# Side-chain edits at the interface of an antibody Fv and a Streptomyces IPT/TIG protein

The target was an IPT/TIG domain-containing protein from Streptomyces, possibly a single domain of it. Its modelled site combined strands and loops, with a glycine-rich stretch, hydrophobic side chains and two glutamates.

Target sequence: MMTMSLQIDSIDPAQGKQGDQVTLTGTLLRAQALRWGEEEWEEGQWEGGGSKPGEAEIYFTVPEGEGTIQVVAVNGDEQSNAVEFTYV

Starting Fv: VH: QVQLVQSGAEVKKPGASVKVSCKGSGYTFTRYAIHWVRQAPGQRLEWIGEIDPSNGDTKYNQKFKGRVTLTVDISASTAYMELSSLRSEDTAVYYCARPLFSSEFLVAFAIWGQGTLVTVSS VL: DVVMTQSPLSLPVTPGEPASISCRSSQSLLYFDGLYELNWYLQKPGQSPQLLIYGASFRRSGVPDRFSGSGSGTDFTLKISRVEAEDVGVYYCMQGLHSPPTFGQGTKVEIK

Folding the sequences together gives this model.
Amino acid sequence: MMTMSLQIDSIDPAQGKQGDQVTLTGTLLRAQALRWGEEEWEEGQWEGGGSKPGEAEIYFTVPEGEGTIQVVAVNGDEQSNAVEFTYV
Amino acid sequence: QVQLVQSGAEVKKPGASVKVSCKGSGYTFTRYAIHWVRQAPGQRLEWIGEIDPSNGDTKYNQKFKGRVTLTVDISASTAYMELSSLRSEDTAVYYCARPLFSSEFLVAFAIWGQGTLVTVSS
Amino acid sequence: DVVMTQSPLSLPVTPGEPASISCRSSQSLLYFDGLYELNWYLQKPGQSPQLLIYGASFRRSGVPDRFSGSGSGTDFTLKISRVEAEDVGVYYCMQGLHSPPTFGQGTKVEIK
């Protein structure tokens, strides 16, 4: 990880509704914020963990909303690839 | 907001016990271990132990073996540290702390309680 | 237990100037390829410690970029590129790899 670029390898589940818990997995130990669509989230709106350094995890609860949302991990001007969450 | 709020200061005599509470809010309480750390006046920080709220598993610093008991009340989102057979050298500020991550491989205390002064004197 | 040794123990600084704090561990802190379980905390007067750096070099969210951590193995450094008045307090390194977790003695940073 260590100094590797931010990367989201998976999002699970990739669809759901308000109140569902979602897990992102990837190279995420350097993440400082999560961008949910146009909103940038801070500590408390997401939680971090994981079983191994190269498989760091981000957890969050799906907020109220609709449609398909782009999810990006952020560190200042650095950002990960985007993954999508779809409201059903 | 994520926070840990501790019970108030205690004054105890040698030989007594003290129980400090630590209430977590703003996060998934059962996801993160609660660690306990103390700081005697003018001294470095000293780790006491940790408890996993999801299953009650504990680890203790051997320095405190037999005198410390860590417990949780999940329904109250509260962890407790009980220290028995108090001595004057146990006078310290006692902190609870939560790691930044829920994994055991990177123990970095991101959230700290405000501290609880325990004074042990005759 | 792993012994954490900081130097200097006292660091008077002039605002605007750089500061550097060394931390040495008695055992390697390498957990996994490039990840060192070395953390830095600042305890401002009258406050609880606050996490600045984790994994030797990763800045916690909200920590100004004038703070940087570096090092490997057993030798680690915290640098403040331009010290500000609000940076005063006691800085602690901590290792989290070997049980029990252990802290350095602290480095008191103060305005001279």

All structures and binding outcomes here were computed, not measured. Residues are numbered sequentially along each chain, not by an antibody convention. Each design derived from the best so far, called the parent.

## 1. Heavy-chain Leu100

With glycine in place of heavy-chain Leu100, the Fv was predicted to bind about as tightly as the parent, which was retained. Leucine had only grazed target Glu43 and Gly48, and glycine still grazed Gly48, so there was apparently little to lose.

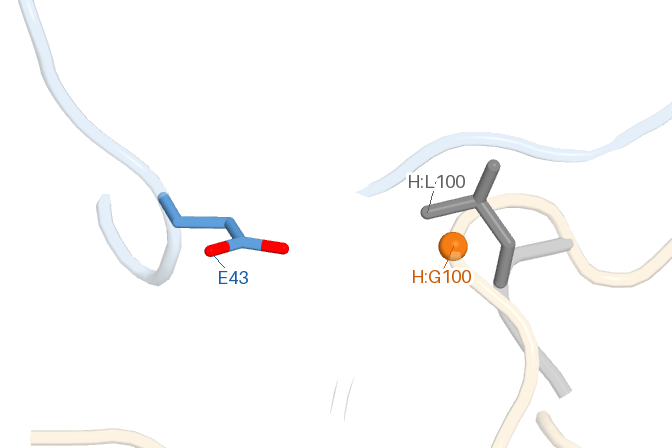
Glycine in place of heavy-chain Leu100 near target Glu43, with the old side chain gray, the new residue orange and the target blue. Each close-up shows one of several predicted models, with close polar atoms joined by dashes; the text follows the consensus of the predictions, so the two can differ.

## 2. Heavy-chain Phe105 and light-chain Gly34

Tryptophan in place of heavy-chain Phe105, with leucine in place of light-chain Gly34, enhanced predicted affinity, giving a new parent. Tryptophan preserved the packing against target Leu29, Ser51, Lys52 and Pro53 and added hydrogen bonds to the Gly50 and Ser51 backbone, plausibly through the ring NH that phenylalanine lacks. Leucine reached target Pro53, whereas glycine had merely brushed Met2. Either edit could have supplied the gain.

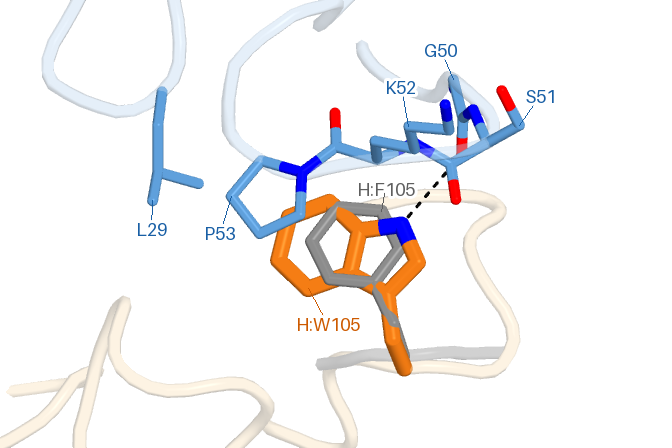
Tryptophan in place of heavy-chain Phe105, with target Leu29 and Gly50 to Pro53.

## 3. Heavy-chain Phe101

For tryptophan in place of heavy-chain Phe101, predicted binding was much higher, and the edit was carried forward. Phenylalanine had rested on target Leu29, Gly48 and Gly49; tryptophan also reached Leu28, Trp46, Ala56 and Ile58. The larger ring probably filled this hydrophobic patch more completely.

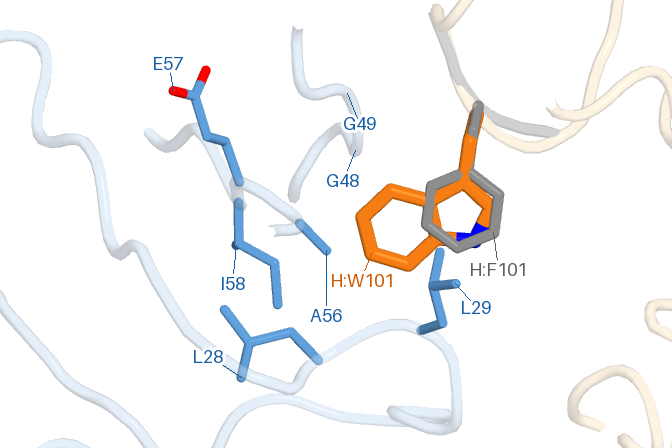
Tryptophan in place of heavy-chain Phe101, with target Leu28, Leu29, Ala56 and Ile58.

## 4. Light-chain Tyr54

When methionine stood in place of light-chain Tyr54, modelled binding worsened, and the parent was kept. This framework tyrosine had lain against target Leu29 and hydrogen-bonded to its backbone. Methionine, lacking both ring and hydroxyl, scarcely reached that residue, which likely explained the decline.

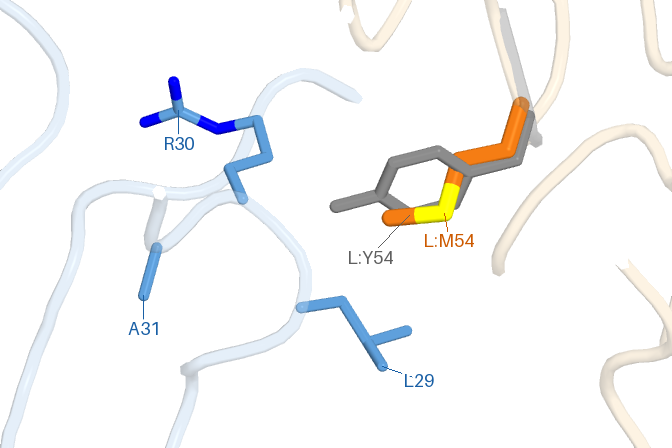
Methionine in place of light-chain Tyr54, with target Leu29, Arg30 and Ala31.

## 5. Heavy-chain Thr28 and light-chain Ser61

With asparagine in place of heavy-chain Thr28 and tyrosine in place of light-chain Ser61, the Fv was predicted to hold the target less firmly, and neither edit was kept. Asparagine preserved the backbone hydrogen bond to target Glu47 but not threonine's side-chain bond, and heavy-chain Tyr32 lost its bond to target Gly48. The new tyrosine extended serine's contact with target Gln32 to Ala33, Glu42 and Glu43, but broader packing evidently did not ensure a gain.

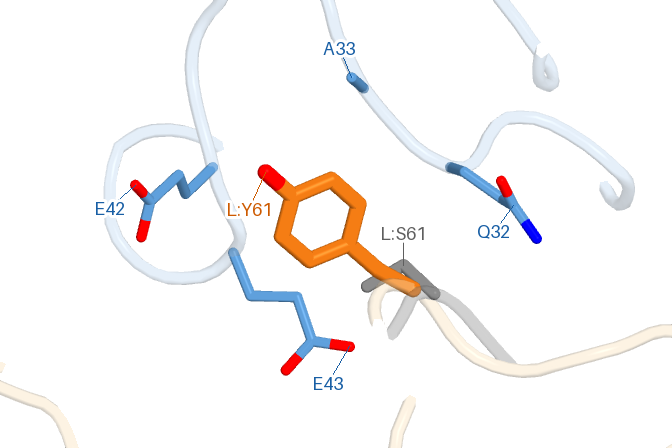
Tyrosine in place of light-chain Ser61, with target Gln32, Ala33, Glu42 and Glu43.

## 6. Heavy-chain Ala33, Trp101 and Glu104; light-chain Leu34

Serine, glycine and proline in place of heavy-chain Ala33, Trp101 and Glu104, with aspartate in place of light-chain Leu34, severely impaired predicted binding and were discarded. The complex could not be modelled reliably. Removing the tryptophan from its hydrophobic patch was a plausible cause, though not one tested alone.

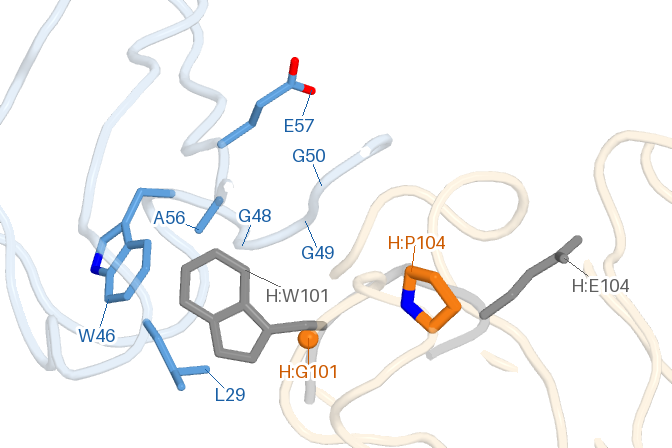
Glycine and proline in place of heavy-chain Trp101 and Glu104, with target Leu29, Trp46 and Gly48 to Gly50.

## 7. Light-chain Leu34 and Phe58

With asparagine and tryptophan in place of light-chain Leu34 and Phe58, the Fv was expected to bind about as tightly as the parent, which remained. Asparagine exchanged leucine's contacts with target Met2 and Pro53 for Thr3, while tryptophan added target Leu29 to Met4 and Arg30. The changes may have been minor or may have cancelled.

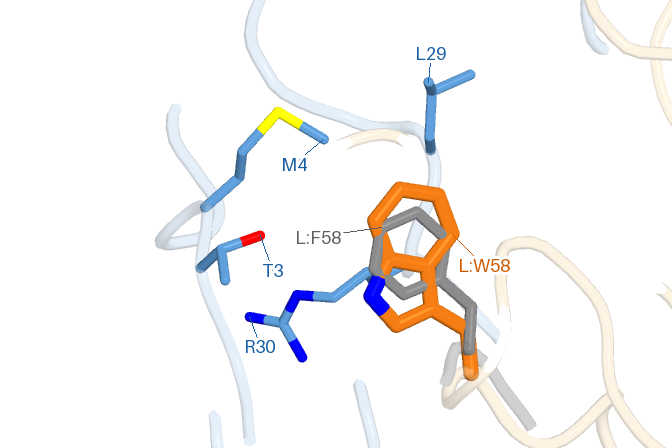
Tryptophan in place of light-chain Phe58, with target Thr3, Met4, Leu29 and Arg30.

## 8. Heavy-chain Tyr32 and Trp101; light-chain Tyr31 and Phe58

Tryptophan and leucine in place of heavy-chain Tyr32 and Trp101, with tryptophan and isoleucine in place of light-chain Tyr31 and Phe58, greatly reduced predicted affinity and were dropped. The original rings had covered much of the site, including target Leu29, Arg30, Glu47 and Pro53. No dependable structure emerged to show which change mattered.

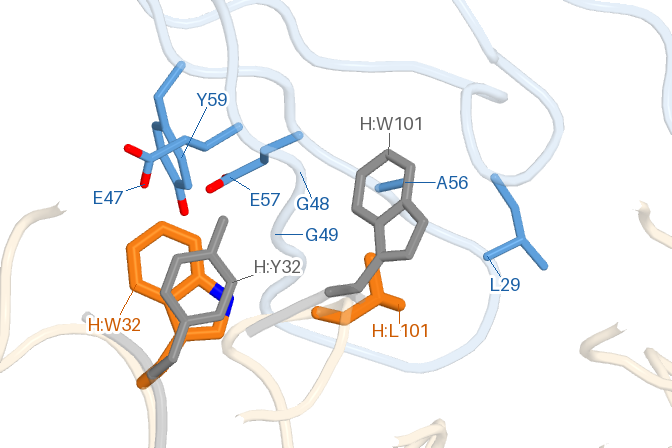
Tryptophan and leucine in place of heavy-chain Tyr32 and Trp101, with target Leu29, Glu47 and Gly48.

## 9. Heavy-chain Thr28 and Trp105; light-chain Asp33 and Leu34

For tyrosine and arginine in place of heavy-chain Thr28 and Trp105, with methionine and valine in place of light-chain Asp33 and Leu34, computed binding was far lower, so the parent stayed. The Fv's placement was uncertain. Losing threonine's bond to target Glu47, or bringing positive charge near target Lys52, might have contributed.

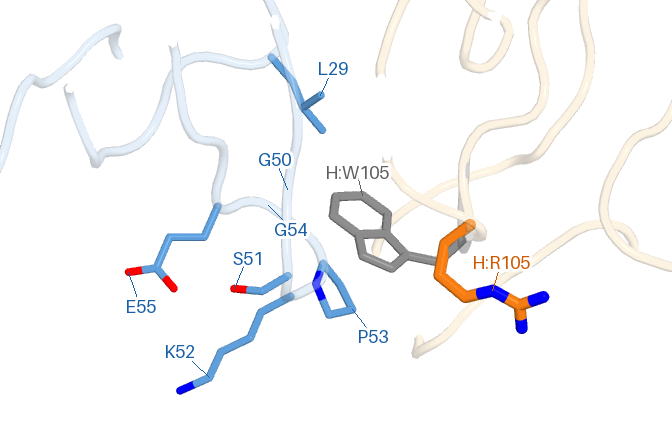
Arginine in place of heavy-chain Trp105, with target Leu29, Lys52 and Pro53.

## 10. Heavy-chain Ser102

When tyrosine stood in place of heavy-chain Ser102, predicted binding worsened sharply, and the edit was dropped. Tyrosine kept the backbone pairing with target Gly48, added another with Gly50 and lay against Gly49. Serine's side-chain bond to the target Gly48 backbone disappeared, suggesting that a small hydroxyl suited this position, although the contacts did not explain so large a loss.

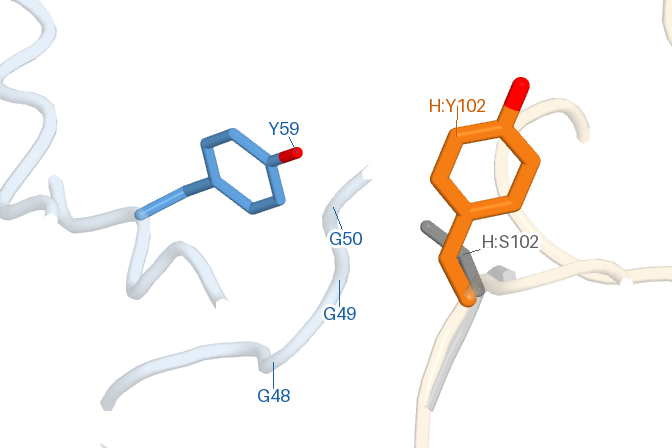
Tyrosine in place of heavy-chain Ser102, with target Gly48 to Gly50 and Tyr59.

## 11. Heavy-chain Tyr27 and Trp101; light-chain Leu34 and Phe58

With glutamine and phenylalanine in place of heavy-chain Tyr27 and Trp101, and valine and tyrosine in place of light-chain Leu34 and Phe58, the modelled Fv held the target far less firmly and was set aside. Its orientation was unresolved. The return to phenylalanine probably surrendered the gain of design 3, but the other edits could also have contributed.

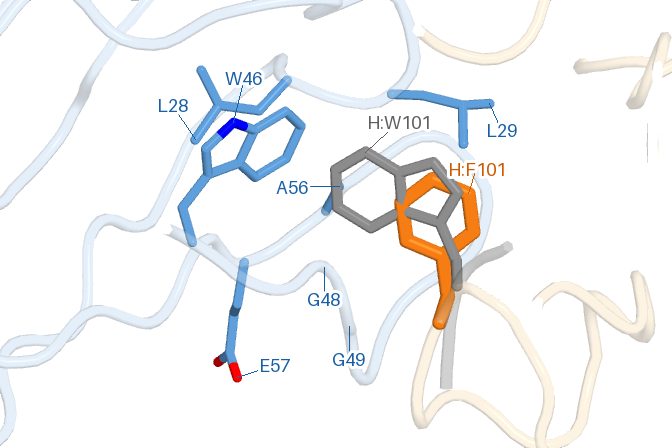
Phenylalanine in place of heavy-chain Trp101, with target Leu28, Leu29, Trp46 and Ala56.

## 12. Heavy-chain Tyr32

Proline in place of heavy-chain Tyr32 greatly impaired predicted binding and was not kept. Tyrosine had rested against target Glu47 and bonded to the Gly48 backbone; proline made no lasting contact. Heavy-chain Thr28 also lost its bonds to target Glu47, suggesting that proline's constrained backbone disturbed the surrounding loop.

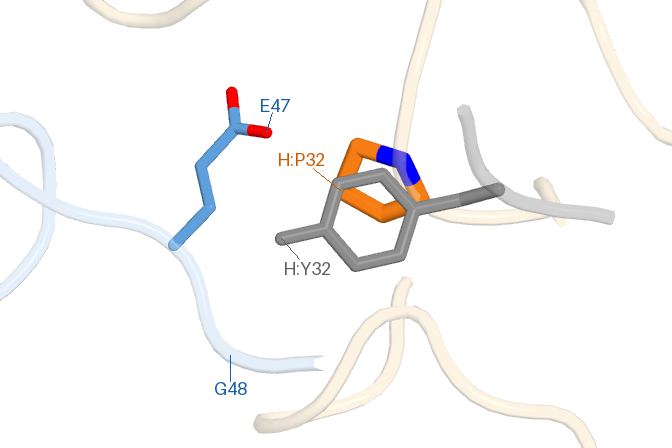
Proline in place of heavy-chain Tyr32, with target Glu47 and Gly48.

## 13. Heavy-chain Arg31

With tyrosine in place of heavy-chain Arg31, the Fv was predicted to bind much less tightly, leaving the parent unchanged. Arginine had formed a salt bridge with target Glu47 and packed against it and Tyr59. Tyrosine still touched target Glu47 and hydrogen-bonded to Gln21, but a neutral ring apparently could not replace the charge pair.

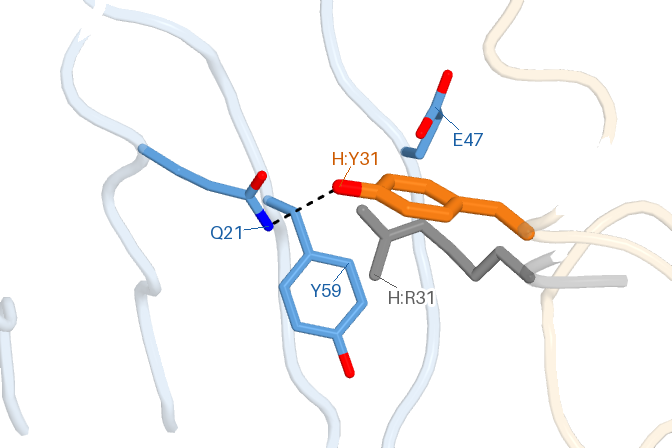
Tyrosine in place of heavy-chain Arg31, with target Gln21, Glu47 and Tyr59.

## 14. Heavy-chain Ser54 and Glu104; light-chain Phe32 and Asp33

Glutamate and proline in place of heavy-chain Ser54 and Glu104, with tyrosine and glutamate in place of light-chain Phe32 and Asp33, enhanced predicted affinity, and all were carried forward. The replaced residues had made little or no contact in the parent. Tyrosine now lay against target Pro53 and Gly54, proline brushed target Gly50, and neither new glutamate engaged the target steadily. The added packing or a proline-stiffened loop may have helped, but no edit could be credited individually.

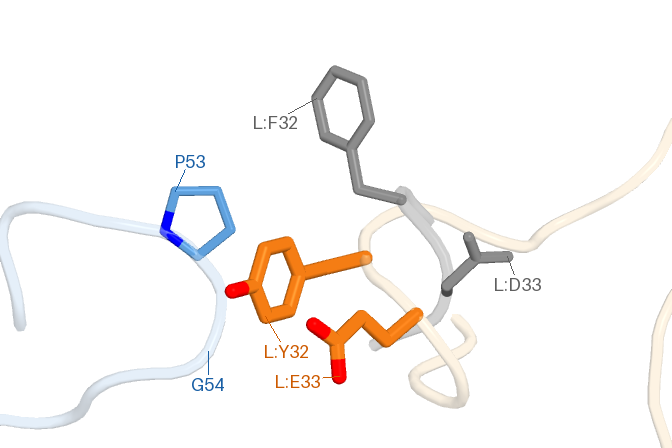
Tyrosine and glutamate in place of light-chain Phe32 and Asp33, with target Pro53 and Gly54.

## 15. Heavy-chain Tyr27, Tyr32 and Trp101; light-chain Arg59

For aspartate, phenylalanine and leucine in place of heavy-chain Tyr27, Tyr32 and Trp101, with lysine in place of light-chain Arg59, predicted binding was far lower, and the parent stood. No trustworthy complex was obtained. Leucine may have underfilled the hydrophobic patch, and phenylalanine lacked a hydroxyl for bonding to target Gly48.

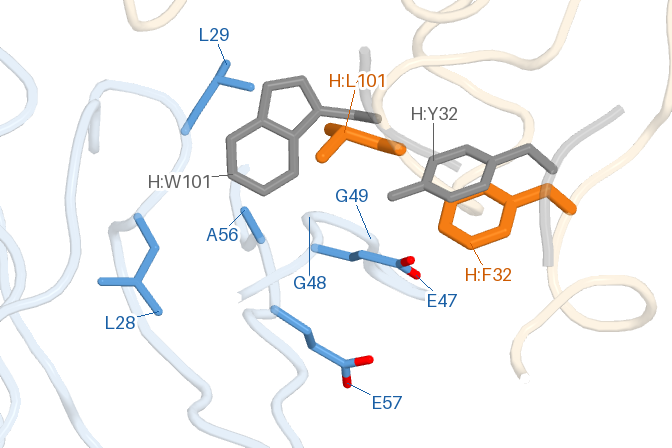
Phenylalanine and leucine in place of heavy-chain Tyr32 and Trp101, with target Leu28, Leu29, Glu47 and Gly48.

## 16. Heavy-chain Leu100; light-chain Leu35, Arg60 and Ser61

With glycine in place of heavy-chain Leu100, and phenylalanine, histidine and tyrosine in place of light-chain Leu35, Arg60 and Ser61, computed binding worsened greatly, and the edits were discarded. The binding geometry was indeterminate. In this parent, heavy-chain Leu100 packed against target Glu43 and light-chain Arg60 formed a salt bridge with it, so losing both may have been costly.

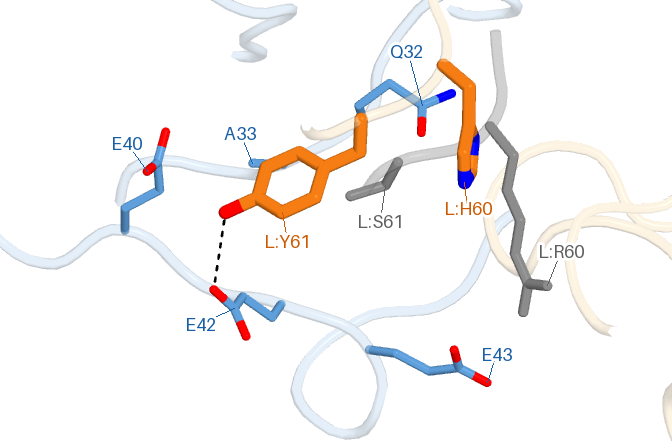
Histidine and tyrosine in place of light-chain Arg60 and Ser61, with target Gln32, Glu42 and Glu43.

## The resulting Fv and the target's preferences

Design 14, which also carried the edits of designs 2 and 3, was best overall. Its interface was modelled with confidence, and its predicted binding far exceeded that of the starting Fv.

Final Fv: VH: QVQLVQSGAEVKKPGASVKVSCKGSGYTFTRYAIHWVRQAPGQRLEWIGEIDPENGDTKYNQKFKGRVTLTVDISASTAYMELSSLRSEDTAVYYCARPLWSSPWLVAFAIWGQGTLVTVSS VL: DVVMTQSPLSLPVTPGEPASISCRSSQSLLYYELLYELNWYLQKPGQSPQLLIYGASFRRSGVPDRFSGSGSGTDFTLKISRVEAEDVGVYYCMQGLHSPPTFGQGTKVEIK

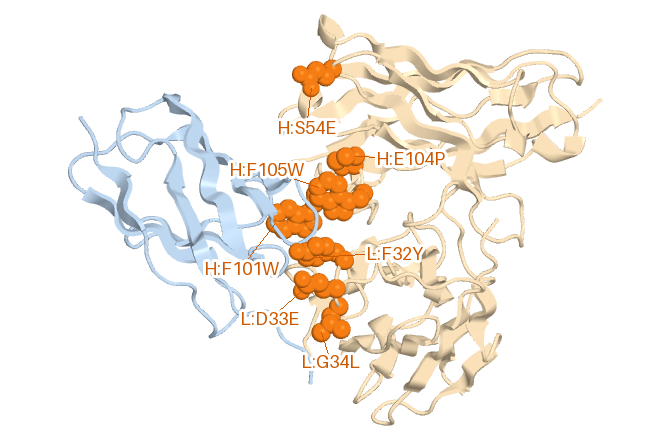
The final complex, with the target pale blue, the Fv pale orange and side chains that differ from the start as orange spheres.

The predictions most clearly favored tryptophan at heavy-chain 101, against the patch around target Leu28, Leu29, Trp46 and Ile58. Along target Glu47 and Gly48, they favored positively charged heavy-chain Arg31, the ring and hydroxyl of heavy-chain Tyr32, and small, polar heavy-chain Ser102. Light-chain Tyr54 supplied both packing and a hydrogen bond at target Leu29.

Combined edits gave less direct support to heavy-chain Trp105 and light-chain Tyr32 as aromatics around target Pro53, and to heavy-chain Thr28 and light-chain Arg60 as partners for the target's glutamates. The predictions argued against shrinking heavy-chain Trp101, placing proline at heavy-chain 32 or bulk at heavy-chain 102, and trading an existing hydrogen bond or salt bridge for additional packing.